Engineer: Our nanobody covers a largely helical face, and the strand beside it, on a bacterial RelE/ParE family toxin from a type II toxin-antitoxin system.

The target is: MKVLWHGEARAEANAATAFYNEKQPGLAQRFLDDLEEALRRIRRHPQAYRQMDGEIRKCRVAHFPYGVIYRVRPDFIEVIAVMHLRRSPGYWEQRA

The starting binder is: QLQLVETGGGLVKPGGSLRLSCVVSGFTYDLYGLAWVRQAPGKELEWVSSIDYDGSSKYYEDSVKGRFTISTDNAKNTLYLQMSSLKPEDTAVYYCARAFIFDGDVLISNKHWGQGTQVTVSS

Co-folded model of the target and the binder:
């Protein structure tokens, strides 16, 4: 099952990576490794993670205050947001 | 498992051309782009060029701008570097690598590299 990104979710992953890249050497790479691991877990078990609103689910990025907001489509997983966990849930609803 | 295999290197005279290929296999999550890096004998690794996951953005190190062209096929299974107007300074082992491109910058993977292909530019 393929993973496809909403453009705004991609921008959020880029912004988080840029942020950690400025904080210390190696931190951006660790963020990306844990983001990839979250995506791997979602792909293995698409329906295992907490439902938020309707078909929308969240999987936490380990060690970082971010979650992957996604939906399972018939042929792919749709990544809706890479959300910082201090933001209000639902700001991404118009993307859904 | 992600695998990257470079081919297309060789010996060429100054001013010549080569096209490098990198066959990519494995799952990428449409998260990562790809890059070419090179290492001349006794020198540090040098970023050469990168391309985003969807082919939408392409970036080049200043010394290769106008001479090298990065591209992918529709399936993004093969990465290319078309090299023209080659100079002795371009002599190096060329690697393809997984990369994350963000805000005009690039983070080159420290794990997902090919084995390299030798390019030698000699008069």
């Amino acid at each position: 099952m393929k993973v496809l990104w909403h453009g705004e979710a991609r921008a959020e992953a880029n912004a988080a990576t840029a942020f950690y890249n400025e904080k210390q050497p190696g931190l951006a790479q660790r963020f990306l490794d844990d983001l990839e691991e979250a995506l791997r877990r979602i792909r293995r078990h698409p329906q295992a993670y907490r439902q938020m609103d309707g078909e929308i689910r969240k999987c936490r990025v380990a060690h970082f205050p971010y979650g992957v907001i996604y939906r399972v489509r018939p042929d792919f997983i749709e990544v809706i947001a890479v959300m910082h966990l201090r933001r209000s849930p639902g700001y991404w609803e118009q993307r859904a | 498992q992600l695998q990257l295999v470079e081919t297309g290197g060789g010996l060429v005279k100054p001013g010549g051309s080569l096209r490098l290929s990198c066959v990519v296999s494995g799952f990428t999550y449409d998260l990562y782009g790809l890059a070419w890096v090179r290492q001349a004998p006794g020198k540090e690794l040098e970023w050469v060029s990168s391309i985003d996951y969807d082919g939408s953005s392409k970036y080049y190190e200043d010394s290769v701008k106008g001479r090298f062209t990065i591209s992918t096929d529709n399936a993004k299974n093969t990465l290319y570097l078309q090299m023209s107007s080659l100079k002795p300074e371009d002599t190096a082992v060329y690697y393809c690598a997984r990369a994350f491109i963000f805000d005009g910058d690039v983070l080159i993977s420290n794990k997902h590299w090919g084995q390299g292909t030798q390019v030698t530019v000699s008069s």

Analyst: Every structure and outcome here is a prediction, with no measured affinity behind it. Numbering runs sequentially along each chain, without an antibody scheme. Each step edits the baseline, the best design so far.

Engineer: What comes of L31I and Y32N in CDR1, with F102T in CDR3?

Analyst: Predicted binding is far weaker. Originally, L31 rests against target W5 and L35, Y32 hydrogen-bonds to target E36, and F102 covers the target helix from N14 to N21. The variant has no reliable pose, so poorer packing is only an inference.

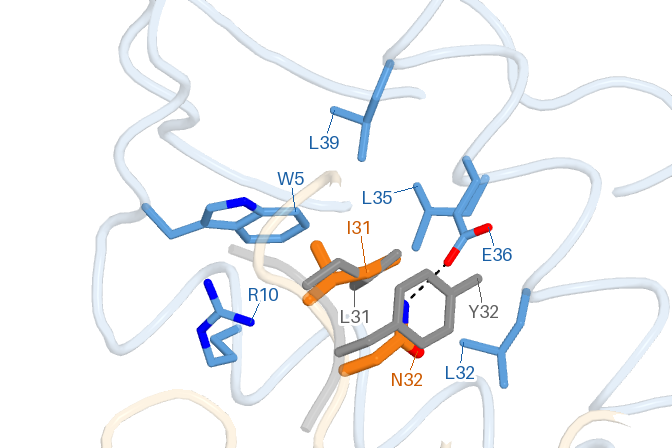
L31I and Y32N near target W5, L35 and E36, with old side chains gray, new ones orange and target residues blue. In every panel, a dashed line is a polar contact in that particular model; the text counts only contacts that most of the models share.

Engineer: And D30V with L31V, both in CDR1?

Analyst: The pair underperforms badly in silico. Both original residues hydrogen-bond to target R10 through their backbones. Branched valines might distort that arrangement, but no dependable structure emerges.

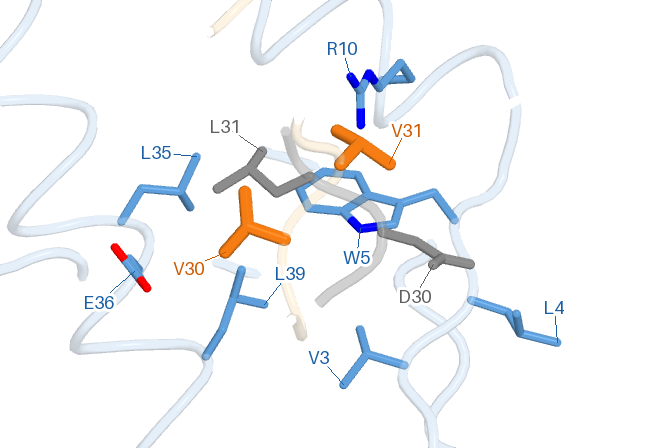
D30V and L31V laid onto the earlier pose, near target W5, R10 and L35.

Engineer: What about F100V and D103N in CDR3?

Analyst: They are predicted to diminish binding sharply. F100 lies against target N14, T17 and L32, while D103 only grazes the toxin. Valine may be too short to bridge the helices, though its placement is uncertain.

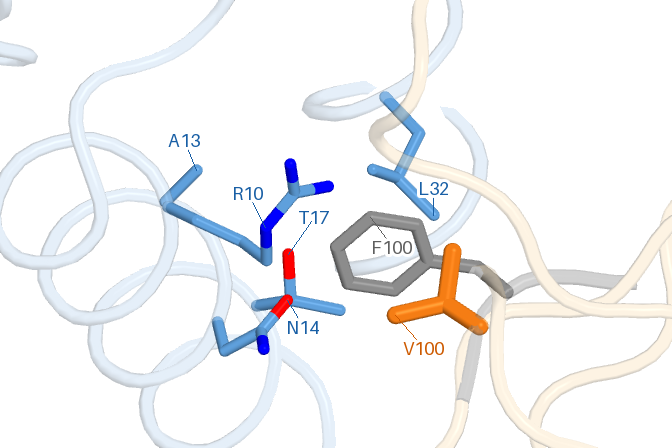
F100V near target N14, T17 and L32.

Engineer: How do F102Y and D105R fare in that loop?

Analyst: This design outperforms in silico and becomes the baseline. Y102 keeps the ring packing and adds a hydrogen bond to target N21, a plausible benefit, while R105 makes no lasting contact. Binder D30 also gains a salt bridge to target R43 as binder Y29 loses contacts, so credit is unclear.

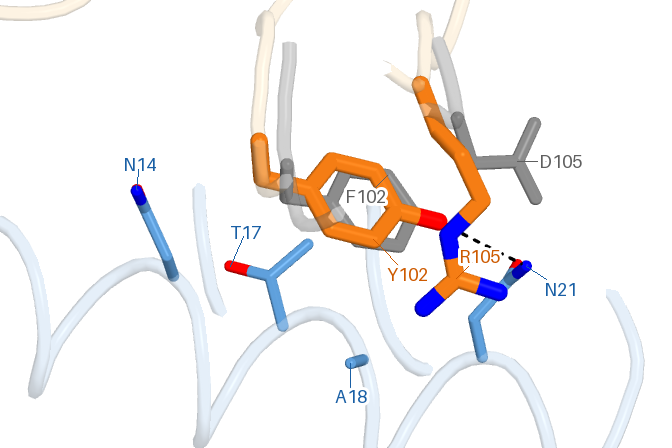
F102Y and D105R with target N14, T17, A18 and N21.

Engineer: Then Y53M in CDR2, with Y102Q?

Analyst: That variant is predicted to bind much more weakly, with no trustworthy pose. It removes one ring from target W5 and R10 and another from target N14, T17 and A18. Flexible side chains may replace those broad surfaces poorly.

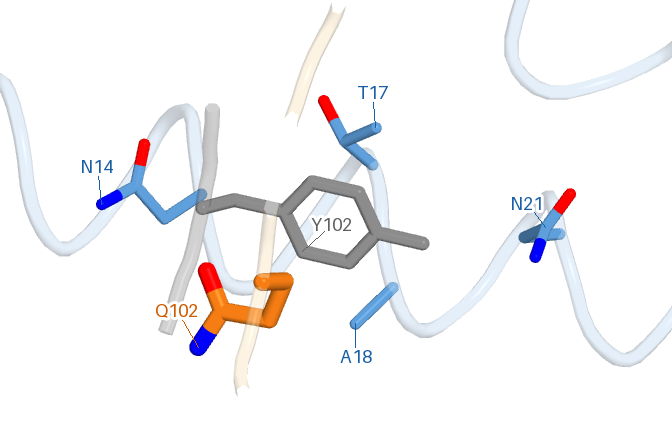
Y102Q laid onto the earlier pose, beside target N14, T17, A18 and N21.

Engineer: What of Y102F, L107G and I108L, all in CDR3?

Analyst: Predicted binding is far weaker, and the pose is unresolved. Phenylalanine already fits at 102 in the starting design, and I108 only brushes target Q29. Suspicion therefore falls on glycine, which removes the leucine touching target A28 and may loosen the loop.

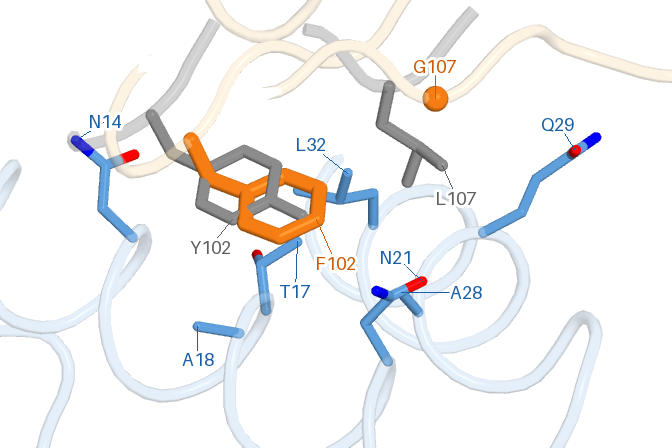
Y102F and L107G near target T17, N21 and A28.

Engineer: Suppose the edits are D30Y, F100M and I108L.

Analyst: They underperform heavily in silico. Y30 loses aspartate's salt bridge to target R43, and M100 no longer reaches target R10 or T17. Binder L31 also loses target L35 and L39, suggesting that both loops fit less well.

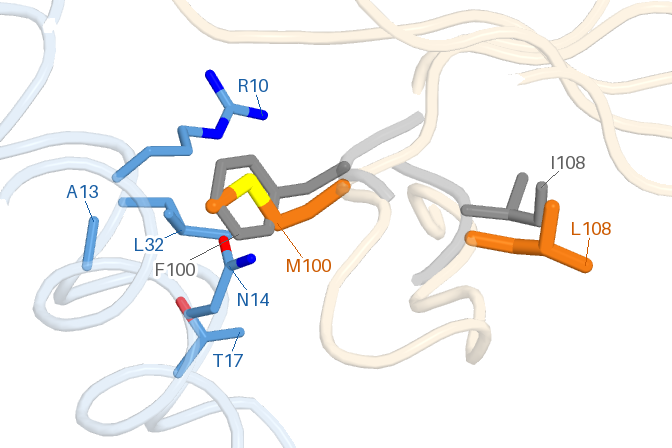
F100M and I108L with target R10, A13, T17 and L32.

Engineer: And L34N in CDR1, with Y102F and D103N?

Analyst: Predicted binding is about the same, so the baseline stays. Binder position 34 makes no persistent contact, and 103 remains peripheral. F102 trades the hydrogen bond to target N21 for packing, so that bond seems dispensable, although CDR1 contacts also rearrange.

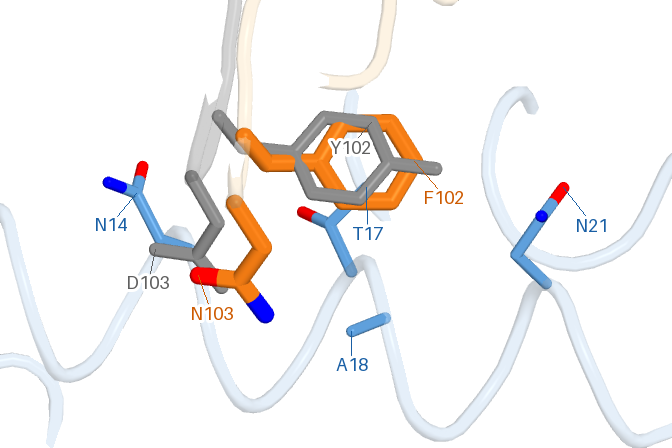
Y102F and D103N beside target N14, A18 and N21.

Engineer: What happens with L31R, Y53F and Y102L?

Analyst: Together they are predicted to diminish binding greatly. Baseline L31 sits among target W5, L35 and L39, with target R10 nearby, probably a poor setting for a positive charge. Without a credible pose, I cannot separate that from losing the hydroxyl at 53 or the ring at 102.

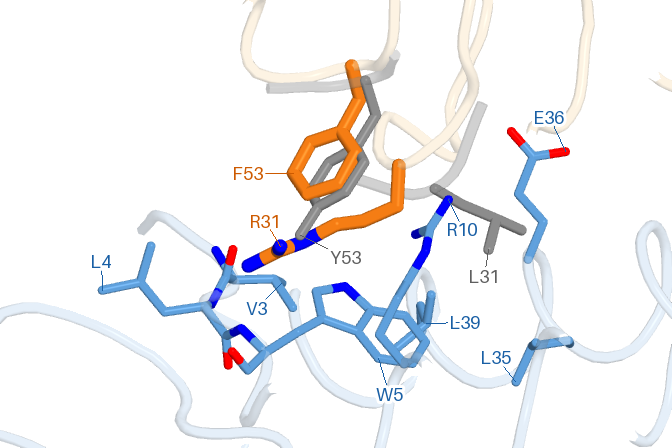
L31R and Y53F laid onto the earlier pose, near target W5, R10 and L39.

Engineer: How about D103T with L107F?

Analyst: This step falls far below the baseline in silico. D103 merely skims target N14, while L107 meets target A28. A rigid ring may fit that spot poorly, though no firm pose shows it.

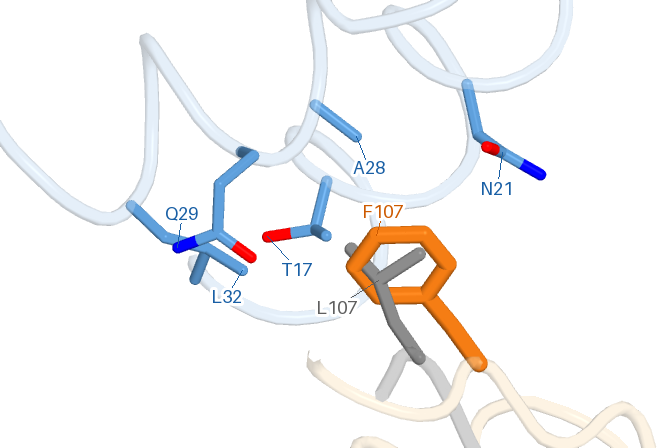
L107F near target A28, Q29 and L32.

Engineer: What do Y32F, D103N and the CDR3 edit N110S do?

Analyst: They leave predicted binding essentially level and are not kept. F32 gives up hydrogen bonds to target Q29 and D33 but still lies against target L32 and E36, suggesting that the ring matters more than the hydroxyl. The other edited positions stay marginal.

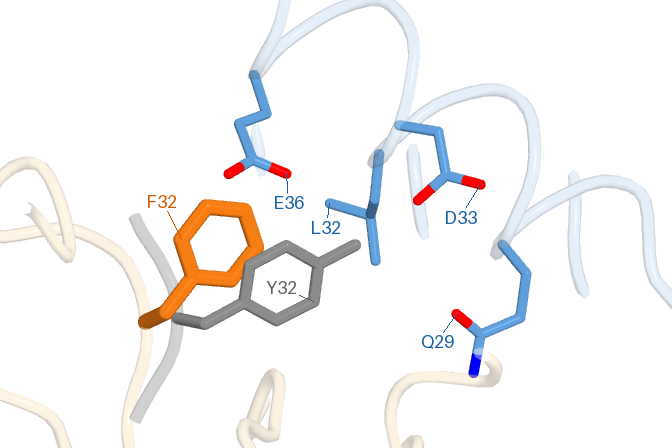
Y32F among target Q29, L32, D33 and E36.

Engineer: And T28Y and Y29D in CDR1, with D103F?

Analyst: This design is predicted to bind more tightly and becomes the baseline. The pose shifts: where T28 touched target R43, Y28 lies against target K2 and L4 and pairs its backbone with target V3. D29 hydrogen-bonds to target W5, replacing a disengaged tyrosine, and F103 covers target N14 and A18. Either loop could supply the gain.

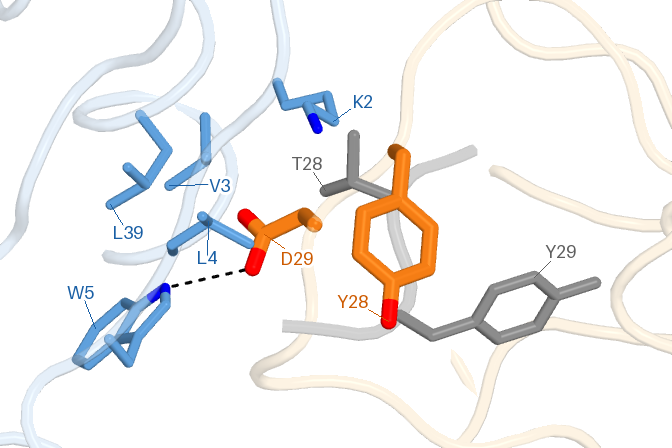
T28Y and Y29D near target K2, V3, L4 and W5, with the old binder laid onto the new pose.

Engineer: Where do L31T, Y53E and Y102S lead?

Analyst: To much weaker predicted binding, with no settled pose. Smaller, polar residues replace those covering target W5, R10 and the helix around T17. Any attraction between glutamate and target R10 apparently cannot compensate.

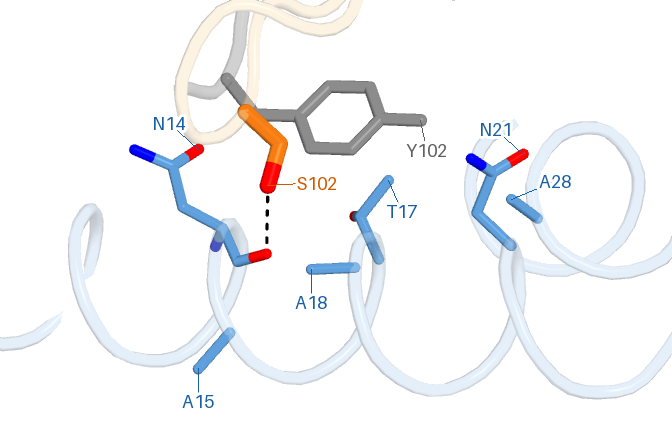
Y102S beside target N14, T17 and A18.

Engineer: What about D29K with Y32R?

Analyst: They underperform severely in silico. The edits remove the aspartate bonding to target W5 and the ring against target L32 and E36. Nearby acidic residues seem insufficient to make these positive charges suitable, though the geometry is uncertain.

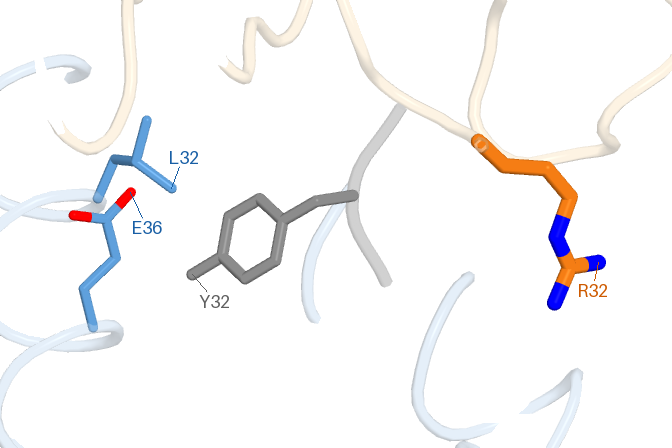
Y32R laid onto the earlier pose, beside target L32 and E36.

Engineer: And Y28T, Y102F and F103N?

Analyst: Predicted binding is far weaker. T28 lets go of the target strand, and N103 only grazes target A18. F102 keeps its helix contacts, so losing the rings at 28 and 103 is the likelier cause.

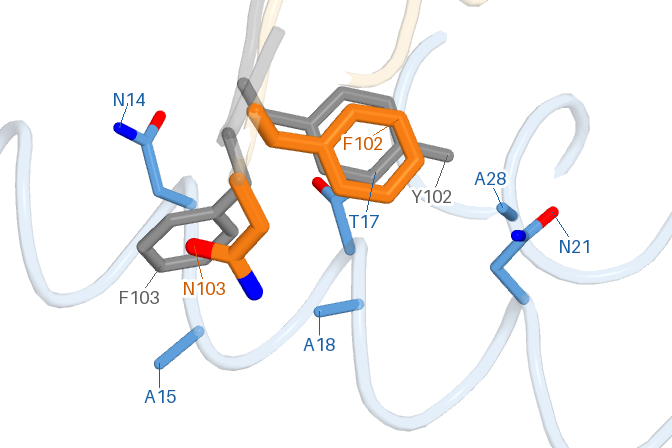
Y102F and F103N near target N14, T17, A18 and N21.

Engineer: How do Y32F, F100H and I108L compare?

Analyst: They are predicted to boost binding, and all are kept. H100 retains packing against target A13, T17 and L32 while adding hydrogen bonds to target N14 and T17, so a polar ring may suit this mixed surface. F32 additionally reaches target L39, L108 preserves a backbone bond to target Q29, and binder R98 gains a salt bridge to target E36. No edit can be credited alone.

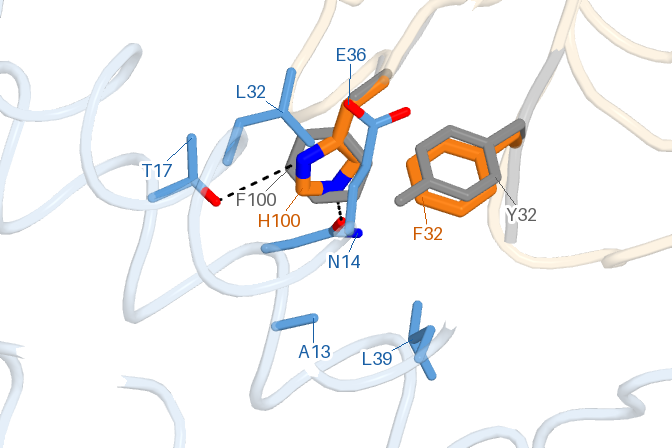
F100H and Y32F with target N14, T17, L32, E36 and L39.

Engineer: Which design is best overall?

Analyst: That one, which far outperforms the start in silico and has a confidently modelled interface. It carries T28Y, Y29D, Y32F, F100H, F102Y, D103F, D105R and I108L.

Its sequence is: QLQLVETGGGLVKPGGSLRLSCVVSGFYDDLFGLAWVRQAPGKELEWVSSIDYDGSSKYYEDSVKGRFTISTDNAKNTLYLQMSSLKPEDTAVYYCARAHIYFGRVLLSNKHWGQGTQVTVSS

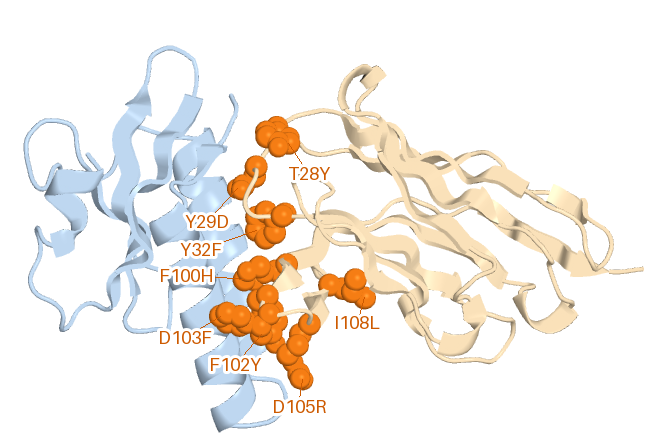
The whole final complex, with the target pale blue, the binder pale orange and side chains that differ from the start as orange spheres.

Engineer: So what does this target want from a binder?

Analyst: The predictions favor a CDR1 that follows the target strand, with a ring at 28, aspartates at 29 and 30, leucine at 31 against target W5, and phenylalanine or tyrosine at 32. Binder Y53 covers target R10, and binder R98 pairs with target E36. Along the helices, they favor a hydrogen-bonding ring at binder position 100, aromatics at 102 and 103, and leucine at 107.

Because the edits come in groups, the cautions are inferences: avoid positive charges at 29, 31 and 32, beta-branched residues at 31, glycine or a ring at 107, and nonaromatic replacements for the interface rings.